A tryptophan on a strand, with a tyrosine and an arginine nearby, marks this site on a divergent polysaccharide deacetylase family protein from an Alphaproteobacteria bacterium. The binder is a nanobody, numbered sequentially along its chain.

Target: MIDKSVIFDLVGTKAGLWCGADMDATDLADAVHVADVQKVPVISVAPNVVQTVWPWMEGGDIKIMSRFYLDGKKITEDKISDITVRINTSLRQGANGAQIFLSYDALAGLVEQTHVVRDDLFFNKDLSIGMDVDEIGPFDWTDVFESLRKINASSVIFVFARDTGDKSDFVGRLYGMLNAWNVENKFSLQFAFGLNLLRIEQAMRLVQQMRPNLMDGLRFWINA

Starting binder: DVQLQESGGGSVQAGGSLTLSCTASGLVQDIFLAGWYRQAPGKERELIATIFMKLFKDYKDSVQGRFIITRDNTGDNTKSTVTLQMNRLKPEDTAVYYCNTENTGSDEETWGQGTRVTVSS

The two are predicted to dock like this:
Amino acid sequence: MIDKSVIFDLVGTKAGLWCGADMDATDLADAVHVADVQKVPVISVAPNVVQTVWPWMEGGDIKIMSRFYLDGKKITEDKISDITVRINTSLRQGANGAQIFLSYDALAGLVEQTHVVRDDLFFNKDLSIGMDVDEIGPFDWTDVFESLRKINASSVIFVFARDTGDKSDFVGRLYGMLNAWNVENKFSLQFAFGLNLLRIEQAMRLVQQMRPNLMDGLRFWINA
Amino acid sequence: DVQLQESGGGSVQAGGSLTLSCTASGLVQDIFLAGWYRQAPGKERELIATIFMKLFKDYKDSVQGRFIITRDNTGDNTKSTVTLQMNRLKPEDTAVYYCNTENTGSDEETWGQGTRVTVSS
């Protein structure tokens, strides 16, 4: 079992706490306490618990991000309107922003609706786009970044789930992404590596070397 | 349209192990959250383990440290297998076990038949 305190010491205020969808009130209270003690500035929760956790964080500086999903089946104006209403409801309940996890096809679908997406869904909101890196080929990064710019995302969360046992595969994919990073990208960079301390260390080092201006917004999502 | 198939249940003595499998086919890249649920006789179905995007794992306290959830995509990304490795089984783990995805808790027609686990003392 990885001692999470080592991760918190390493990343400091770049940490975010990921609260599982199955957490009850006791588990959520424990997670909020950990965030307070470890000075973690943000938690990510399921939308249905935003109202539950909000009062516990009243008067503090910890932000609440609520999680949503968008599958790649046909992206219609109705589908965009539905997720927009759900995100706005979550913000009224106390969330400070939202995370939208989507497939590569769903991102392409949002780009086809750029005007509605920029002017309604993403307008004046702190919205992150989460993607599974396994869907992104070595030559796709430029297109992904262009798409993220077109929809006006606030940040991107790259989820690195696969453990191939090949260190060069992870570092190579991370290098490829950072090499393709465009100065026109105005969104911040975030990662999910689970509790993989080595990957967190490698990513911090490589971001500092290749794209040091990304360090201020850099975030690592850690299991609560 | 995603289709789910549970397997791997059976009878085992207390202290034993079983591995449950749930195979999802169809648009498996659109499955972000998957979970294992169980329903003991006369009880409500409860969520016991979840996995988000093959990475973030969460467990109910009653199974934490004994059960391990994993997920892997196979078959040229046309199949996803969600596995529940159950160790140090206790009689109170006796239940029908179900797997499902992110839209599962309230809609009865999304549940399959499940796979039965019996743990004898």
């Amino acid at each position: 079992m990885i001692d999470k305190s080592v991760i918190f010491d390493l990343v400091g205020t770049k940490a975010g706490l990921w609260c599982g969808a199955d957490m009850d009130a006791t588990d959520l209270a424990d997670a909020v306490h950990v965030a307070d003690v470890q000075k973690v500035p943000v938690i990510s929760v399921a939308p249905n618990v935003v109202q539950t956790v909000w009062p516990w964080m009243e008067g503090g500086d910890i932000k609440i991000m609520s999680r949503f999903y968008l599958d790649g089946k046909k992206i219609t104006e109705d589908k965009i309107s539905d997720i927009t209403v759900r995100i706005n409801t979550s913000l009224r309940q106390g969330a400070n922003g939202a995370q939208i996890f989507l497939s590569y096809d769903a991102l392409a679908g949002l780009v086809e609706q750029t005007h509605v997406v920029r002017d309604d869904l993403f307008f004046n909101k702190d919205l992150s786009i989460g993607m599974d890196v396994d869907e992104i080929g070595p030559f796709d990064w430029t297109d992904v970044f262009e798409s993220l710019r077109k929809i006006n995302a606030s940040s991107v969360i790259f989820v690195f789930a696969r453990d191939t046992g090949d260190k060069s595969d992870f570092v190579g994919r991370l290098y490829g992404m950072l090499n393709a990073w465009n100065v026109e990208n105005k969104f911040s960079l975030q990662f999910a590596f689970g509790l993989n301390l080595l990957r967190i260390e490698q990513a911090m080092r490589l971001v500092q070397q290749m794209r040091p201006n990304l360090m201020d917004g850099l975030r690592f999502w850690i299991n609560a | 349209d995603v289709q789910l198939q549970e397997s791997g249940g059976g009878s085992v003595q207390a202290g034993g192990s079983l591995t449950l499998s749930c195979t999802a086919s169809g648009l498996v890249q659109d499955i972000f959250l998957a979970g294992w649920y169980r329903q003991a006789p006369g009880k409500e179905r409860e969520l016991i383990a979840t996995i988000f995007m093959k990475l973030f794992k969460d467990y109910k306290d009653s199974v934490q440290g004994r059960f391990i959830i994993t997920r892997d995509n196979t078959g040229d990304n046309t199949k996803s297998t969600v596995t529940l490795q159950m160790n140090r089984l206790k009689p109170e783990d006796t239940a029908v076990y179900y797997c499902n995805t992110e839209n599962t808790g309230s809609d009865e027609e999304t549940w399959g038949q499940g796979t039965r686990v019996t743990v004898s003392s």

All structures are computed, and each mutation's effect is inferred from those predictions rather than measured. Each candidate mutates the reference, the best binder so far.

## Candidate 1: F56D + D58N

In CDR2, Phe56 rests against target Trp18, Ala192, Trp221 and Asn223, while Asp58 lies near the like-charged target Asp22. What affinity change is expected?

Result: A large decrease. No reliable pose emerges. Putting a charge among tryptophans is probably costly, though the mutations' effects cannot be separated.

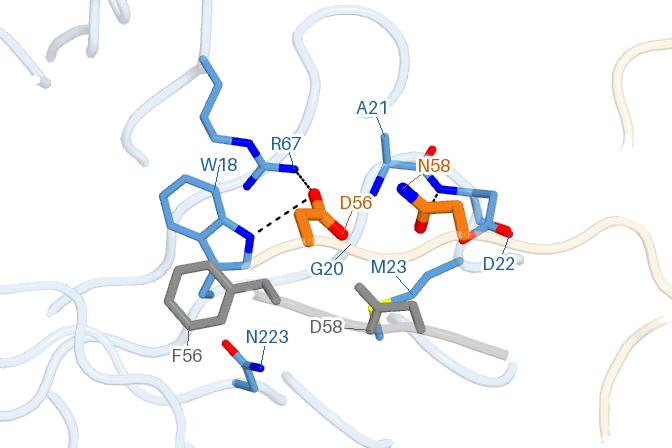
F56D + D58N near target Trp18, Asp22 and Asn223, with old side chains gray, new ones orange and target residues blue. Here and below, any dashes link polar atoms that lie close in one sampled model; the text follows the consensus of the predictions, so the two can differ.

## Candidate 2: T104H

Thr104 in CDR3 has no consistent target contact. What is the predicted effect on binding?

Result: Neutral. Histidine reaches target Tyr69, but binder Lys57 loses its backbone hydrogen bond to target Asn223, perhaps offsetting the gain.

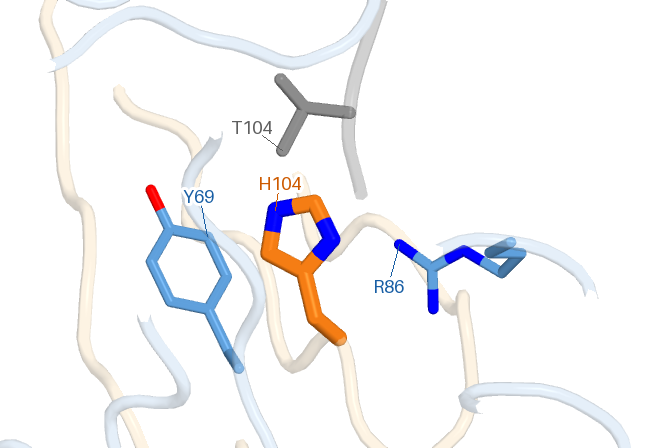
T104H near target Tyr69 and Arg86, with the old binder overlaid on the new pose.

## Candidate 3: F56W

Phe56 sits against target Trp18 and Trp221. Is the nanobody predicted to bind better or worse with tryptophan here?

Result: Much worse, apparently. The model finds no convincing pose. The side chain remains aromatic, so the larger ring may simply not fit.

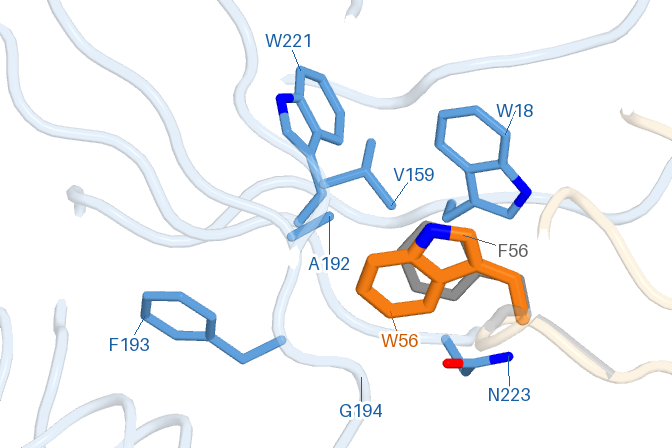
F56W overlaid on the reference pose, near target Trp18 and Trp221.

## Candidate 4: F52E

Phe52 in CDR2 touches target Trp18, Tyr69 and Phe101. Is glutamate likely to make the binder stickier?

Result: Yes, stickier in the model, and this becomes the reference. Glu52 forms a salt bridge with target Arg67 and hydrogen bonds to Trp18, Tyr69 and the Ala21 backbone. This aromatic patch apparently offers polar partners that phenylalanine cannot satisfy. Elsewhere, binder Met53 replaces Glu102 against target Tyr69, and binder Glu108 pairs with target Lys73.

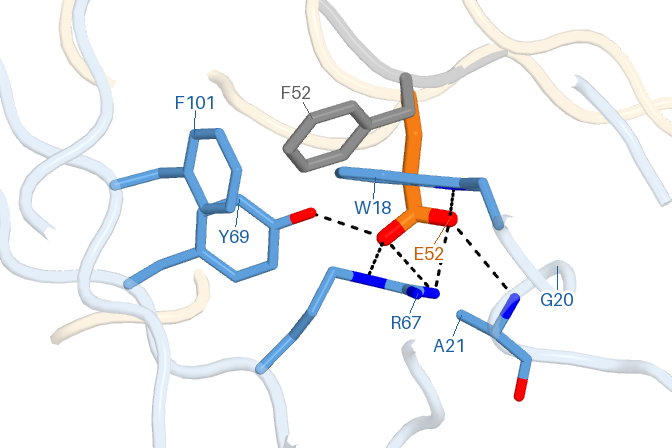
F52E among target Trp18, Ala21, Arg67 and Tyr69.

## Candidate 5: L55T + G105D

Leu55 in CDR2 nestles against target Val159, Ala161, Ala192, Phe193 and Gly194. Gly105 in CDR3 grazes target Tyr69 and Asp71. Would the modelled grip tighten or loosen?

Result: Loosen, greatly. In a different pose, Thr55 touches target Val159 and hydrogen-bonds to Asp132, while binder Asp105 pairs with target Arg86. These bonds seem poor compensation for leucine's packing, though either mutation could be responsible.

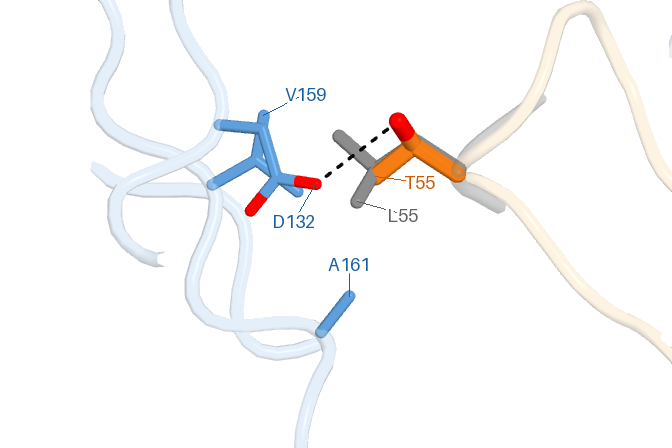
L55T near target Asp132, Val159 and Ala161, with the old binder overlaid on the new pose.

## Candidate 6: T50S

Thr50 in CDR2 just brushes target Asp22. How is affinity expected to change?

Result: Hardly at all. Serine makes the same faint contact, suggesting the methyl group matters little, although some contacts shift elsewhere.

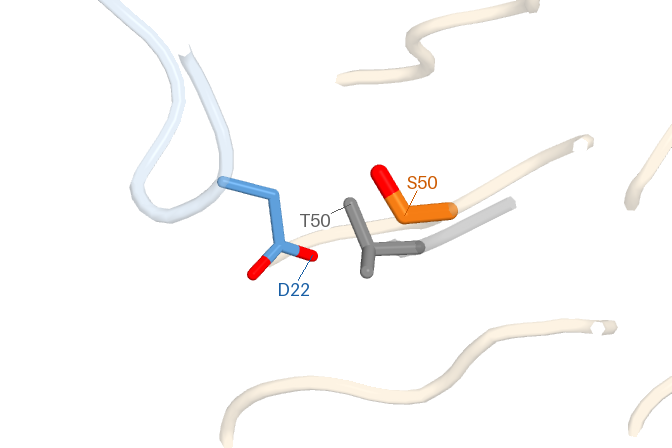
T50S beside target Asp22.

## Candidate 7: F32Y + K54H

Phe32 in CDR1 lies against target Tyr69, Leu70, Asp71 and Leu102. Lys54 in CDR2 forms salt bridges with target Asp132 and Asp134. What is the predicted effect?

Result: Strongly negative. The binder docks differently, with Tyr32 on target Ala21 and His54 hydrogen-bonded to target Glu135. Mostly uncharged histidine probably cannot replace lysine's salt bridges, and the added hydroxyl may also interfere.

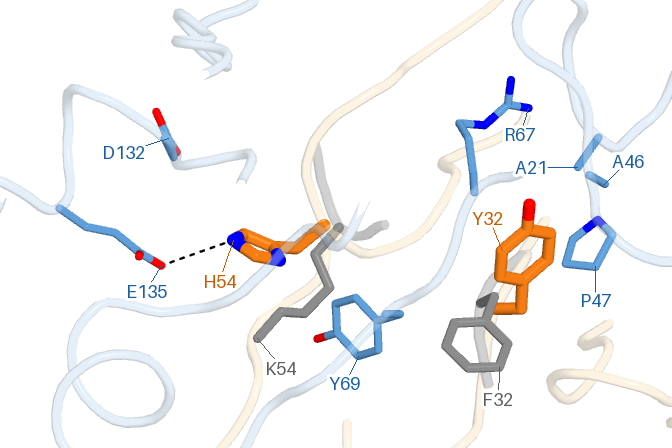
F32Y + K54H near target Ala21 and Glu135, with the old binder overlaid on the new pose.

## Candidate 8: L55K

Leu55 occupies the hydrophobic patch around target Val159 and Phe193. Would predicted binding be better or worse with lysine?

Result: Far worse. No dependable pose is found, plausibly because this patch poorly accommodates a charge.

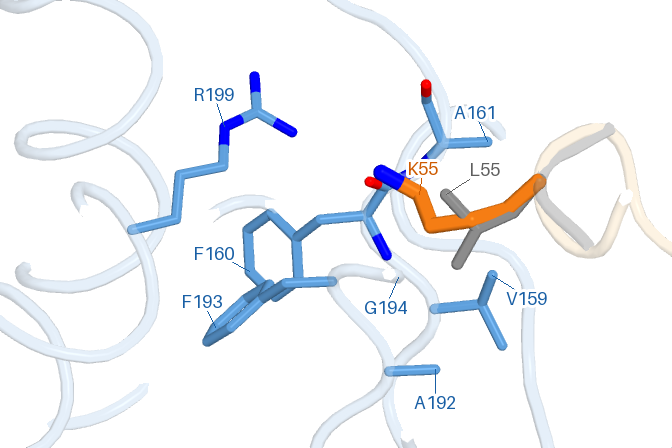
L55K overlaid on the reference pose, near target Val159, Ala161 and Phe193.

## Candidate 9: T104H

In the current reference, which carries F52E, Thr104 touches target Tyr69. Is histidine likely to make this binder stickier?

Result: No, predicted binding is about unchanged. His104 touches the same tyrosine, apparently exchanging one contact for an equivalent one.

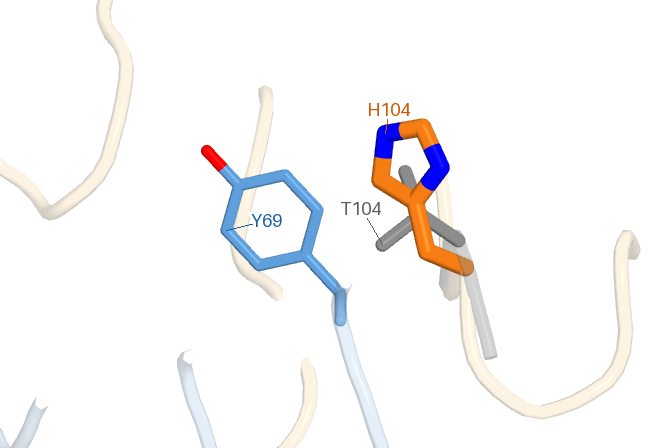
T104H beside target Tyr69.

## Candidate 10: F32L + E52L

Phe32 contacts target Tyr69 through Asp71 and Leu102, while Glu52 bonds to target Trp18, Ala21, Arg67 and Tyr69. Would leucines tighten or loosen the predicted grip?

Result: Loosen it considerably. The pose shifts, and Leu32 meets target Asp71, Leu102 and Ser103. Leu52 touches the same aromatics that Phe52 did, without glutamate's polar bonds. Both substitutions may contribute.

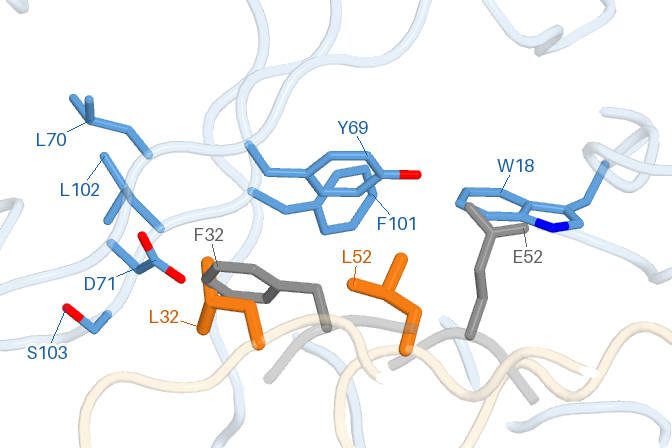
F32L + E52L near target Trp18, Tyr69, Phe101 and Leu102.

## Candidate 11: F32L + F56A

Phe32 leans on target Tyr69 and Leu102, and Phe56 on target Trp18 and Trp221. What is the expected affinity change?

Result: A steep decrease. The complex has no trustworthy pose. Shrinking both side chains probably removes too much packing, with each one's share unknown.

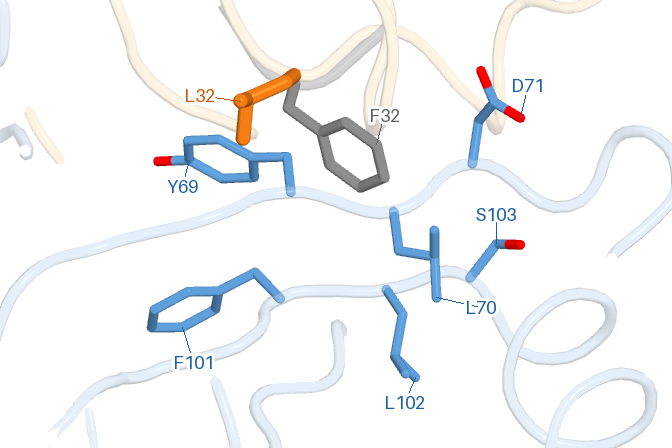
F32L overlaid on the reference pose, near target Tyr69, Leu70 and Leu102.

## Candidate 12: L33I + T104H

Leu33 in CDR1 skims target Asp22, and Thr104 touches target Tyr69. What is the predicted effect on binding?

Result: Positive, and both mutations enter the reference. Ile33 and His104 both meet target Tyr69, while binder Glu108 loses its salt bridge to target Lys73. Since T104H alone is neutral, isoleucine's new packing probably matters, though it may need histidine alongside.

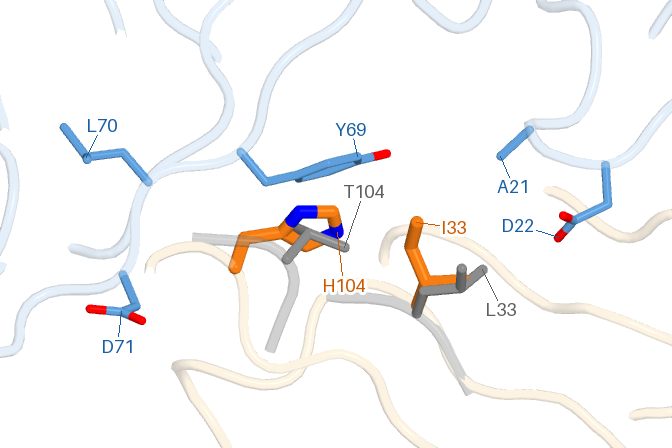
L33I + T104H near target Asp22 and Tyr69.

## Candidate 13: Q29D + F32A

Gln29 in CDR1 lightly touches target Ser103 and Glu135, while Phe32 covers the surface around target Leu70 and Leu102. Is predicted binding better or worse?

Result: Much worse. Asp29 makes no lasting contact, Ala32 reaches only target Tyr69, and binder Asp30 loses its hydrogen bonds to target Gly72 and Ser103. The ring may support this loop, though repulsion between Asp29 and target Glu135 could also contribute.

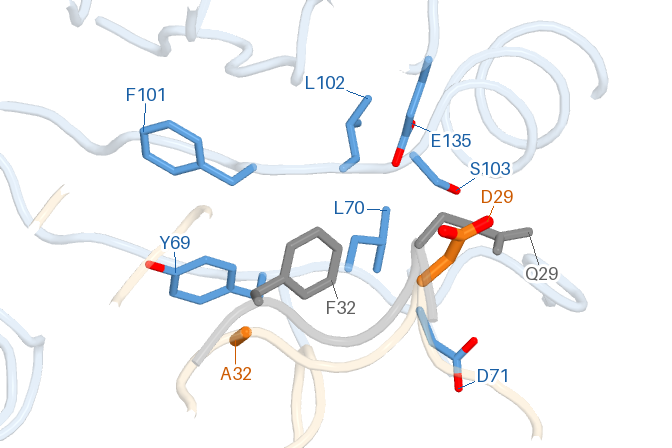
Q29D + F32A near target Tyr69, Ser103 and Glu135.

## Candidate 14: F32V + L55R

Phe32 rests on target Tyr69 and Leu102, and Leu55 on the patch around target Val159. Is this pair likely to make the binder stickier?

Result: No, far less sticky by prediction. No credible pose appears. Arginine may share lysine's difficulty at this position, and valine offers less packing surface than phenylalanine.

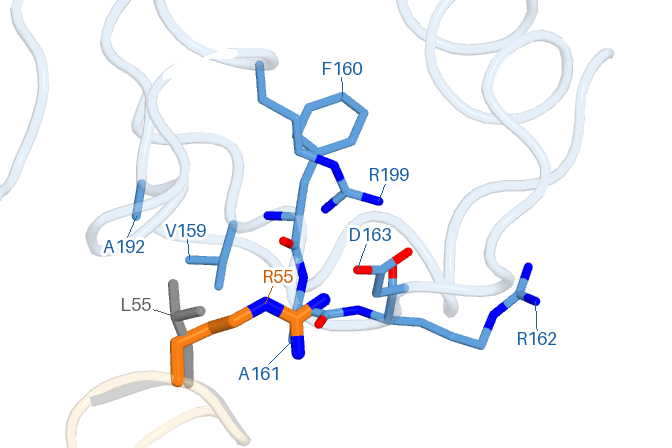
L55R overlaid on the reference pose, near target Val159, Ala161 and Ala192.

## What the target wants

The best design carries L33I + F52E + T104H. It has a confidently modelled interface and is predicted to bind far better than the start.

Final binder: DVQLQESGGGSVQAGGSLTLSCTASGLVQDIFIAGWYRQAPGKERELIATIEMKLFKDYKDSVQGRFIITRDNTGDNTKSTVTLQMNRLKPEDTAVYYCNTENHGSDEETWGQGTRVTVSS

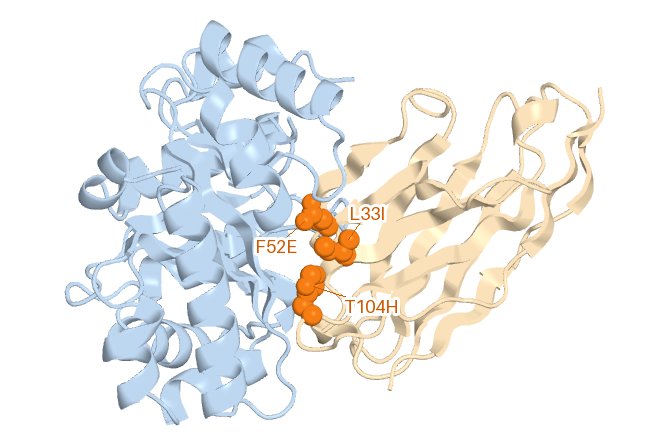
The final complex, with the target pale blue, the binder pale orange and the mutated side chains as orange spheres.

The predictions favor a CDR2 that mixes charge with hydrophobic packing. Binder Glu52 suits the polar groups of target Trp18, Arg67 and Tyr69, and binder Lys54 complements target Asp132 and Asp134. Binder Leu55 fits the patch around target Val159, and binder Phe56 sits against the target's tryptophans.

Around target Tyr69, they favor binder Phe32 with Ile33 and His104. Every candidate replacing Phe32 or Lys54 fares badly, although always with another mutation present. Serine at binder position 50 is tolerated, as is threonine or histidine at 104. The clearest things to avoid are lysine at 55 and tryptophan at 56, and paired mutations also caution against small or charged side chains at either position.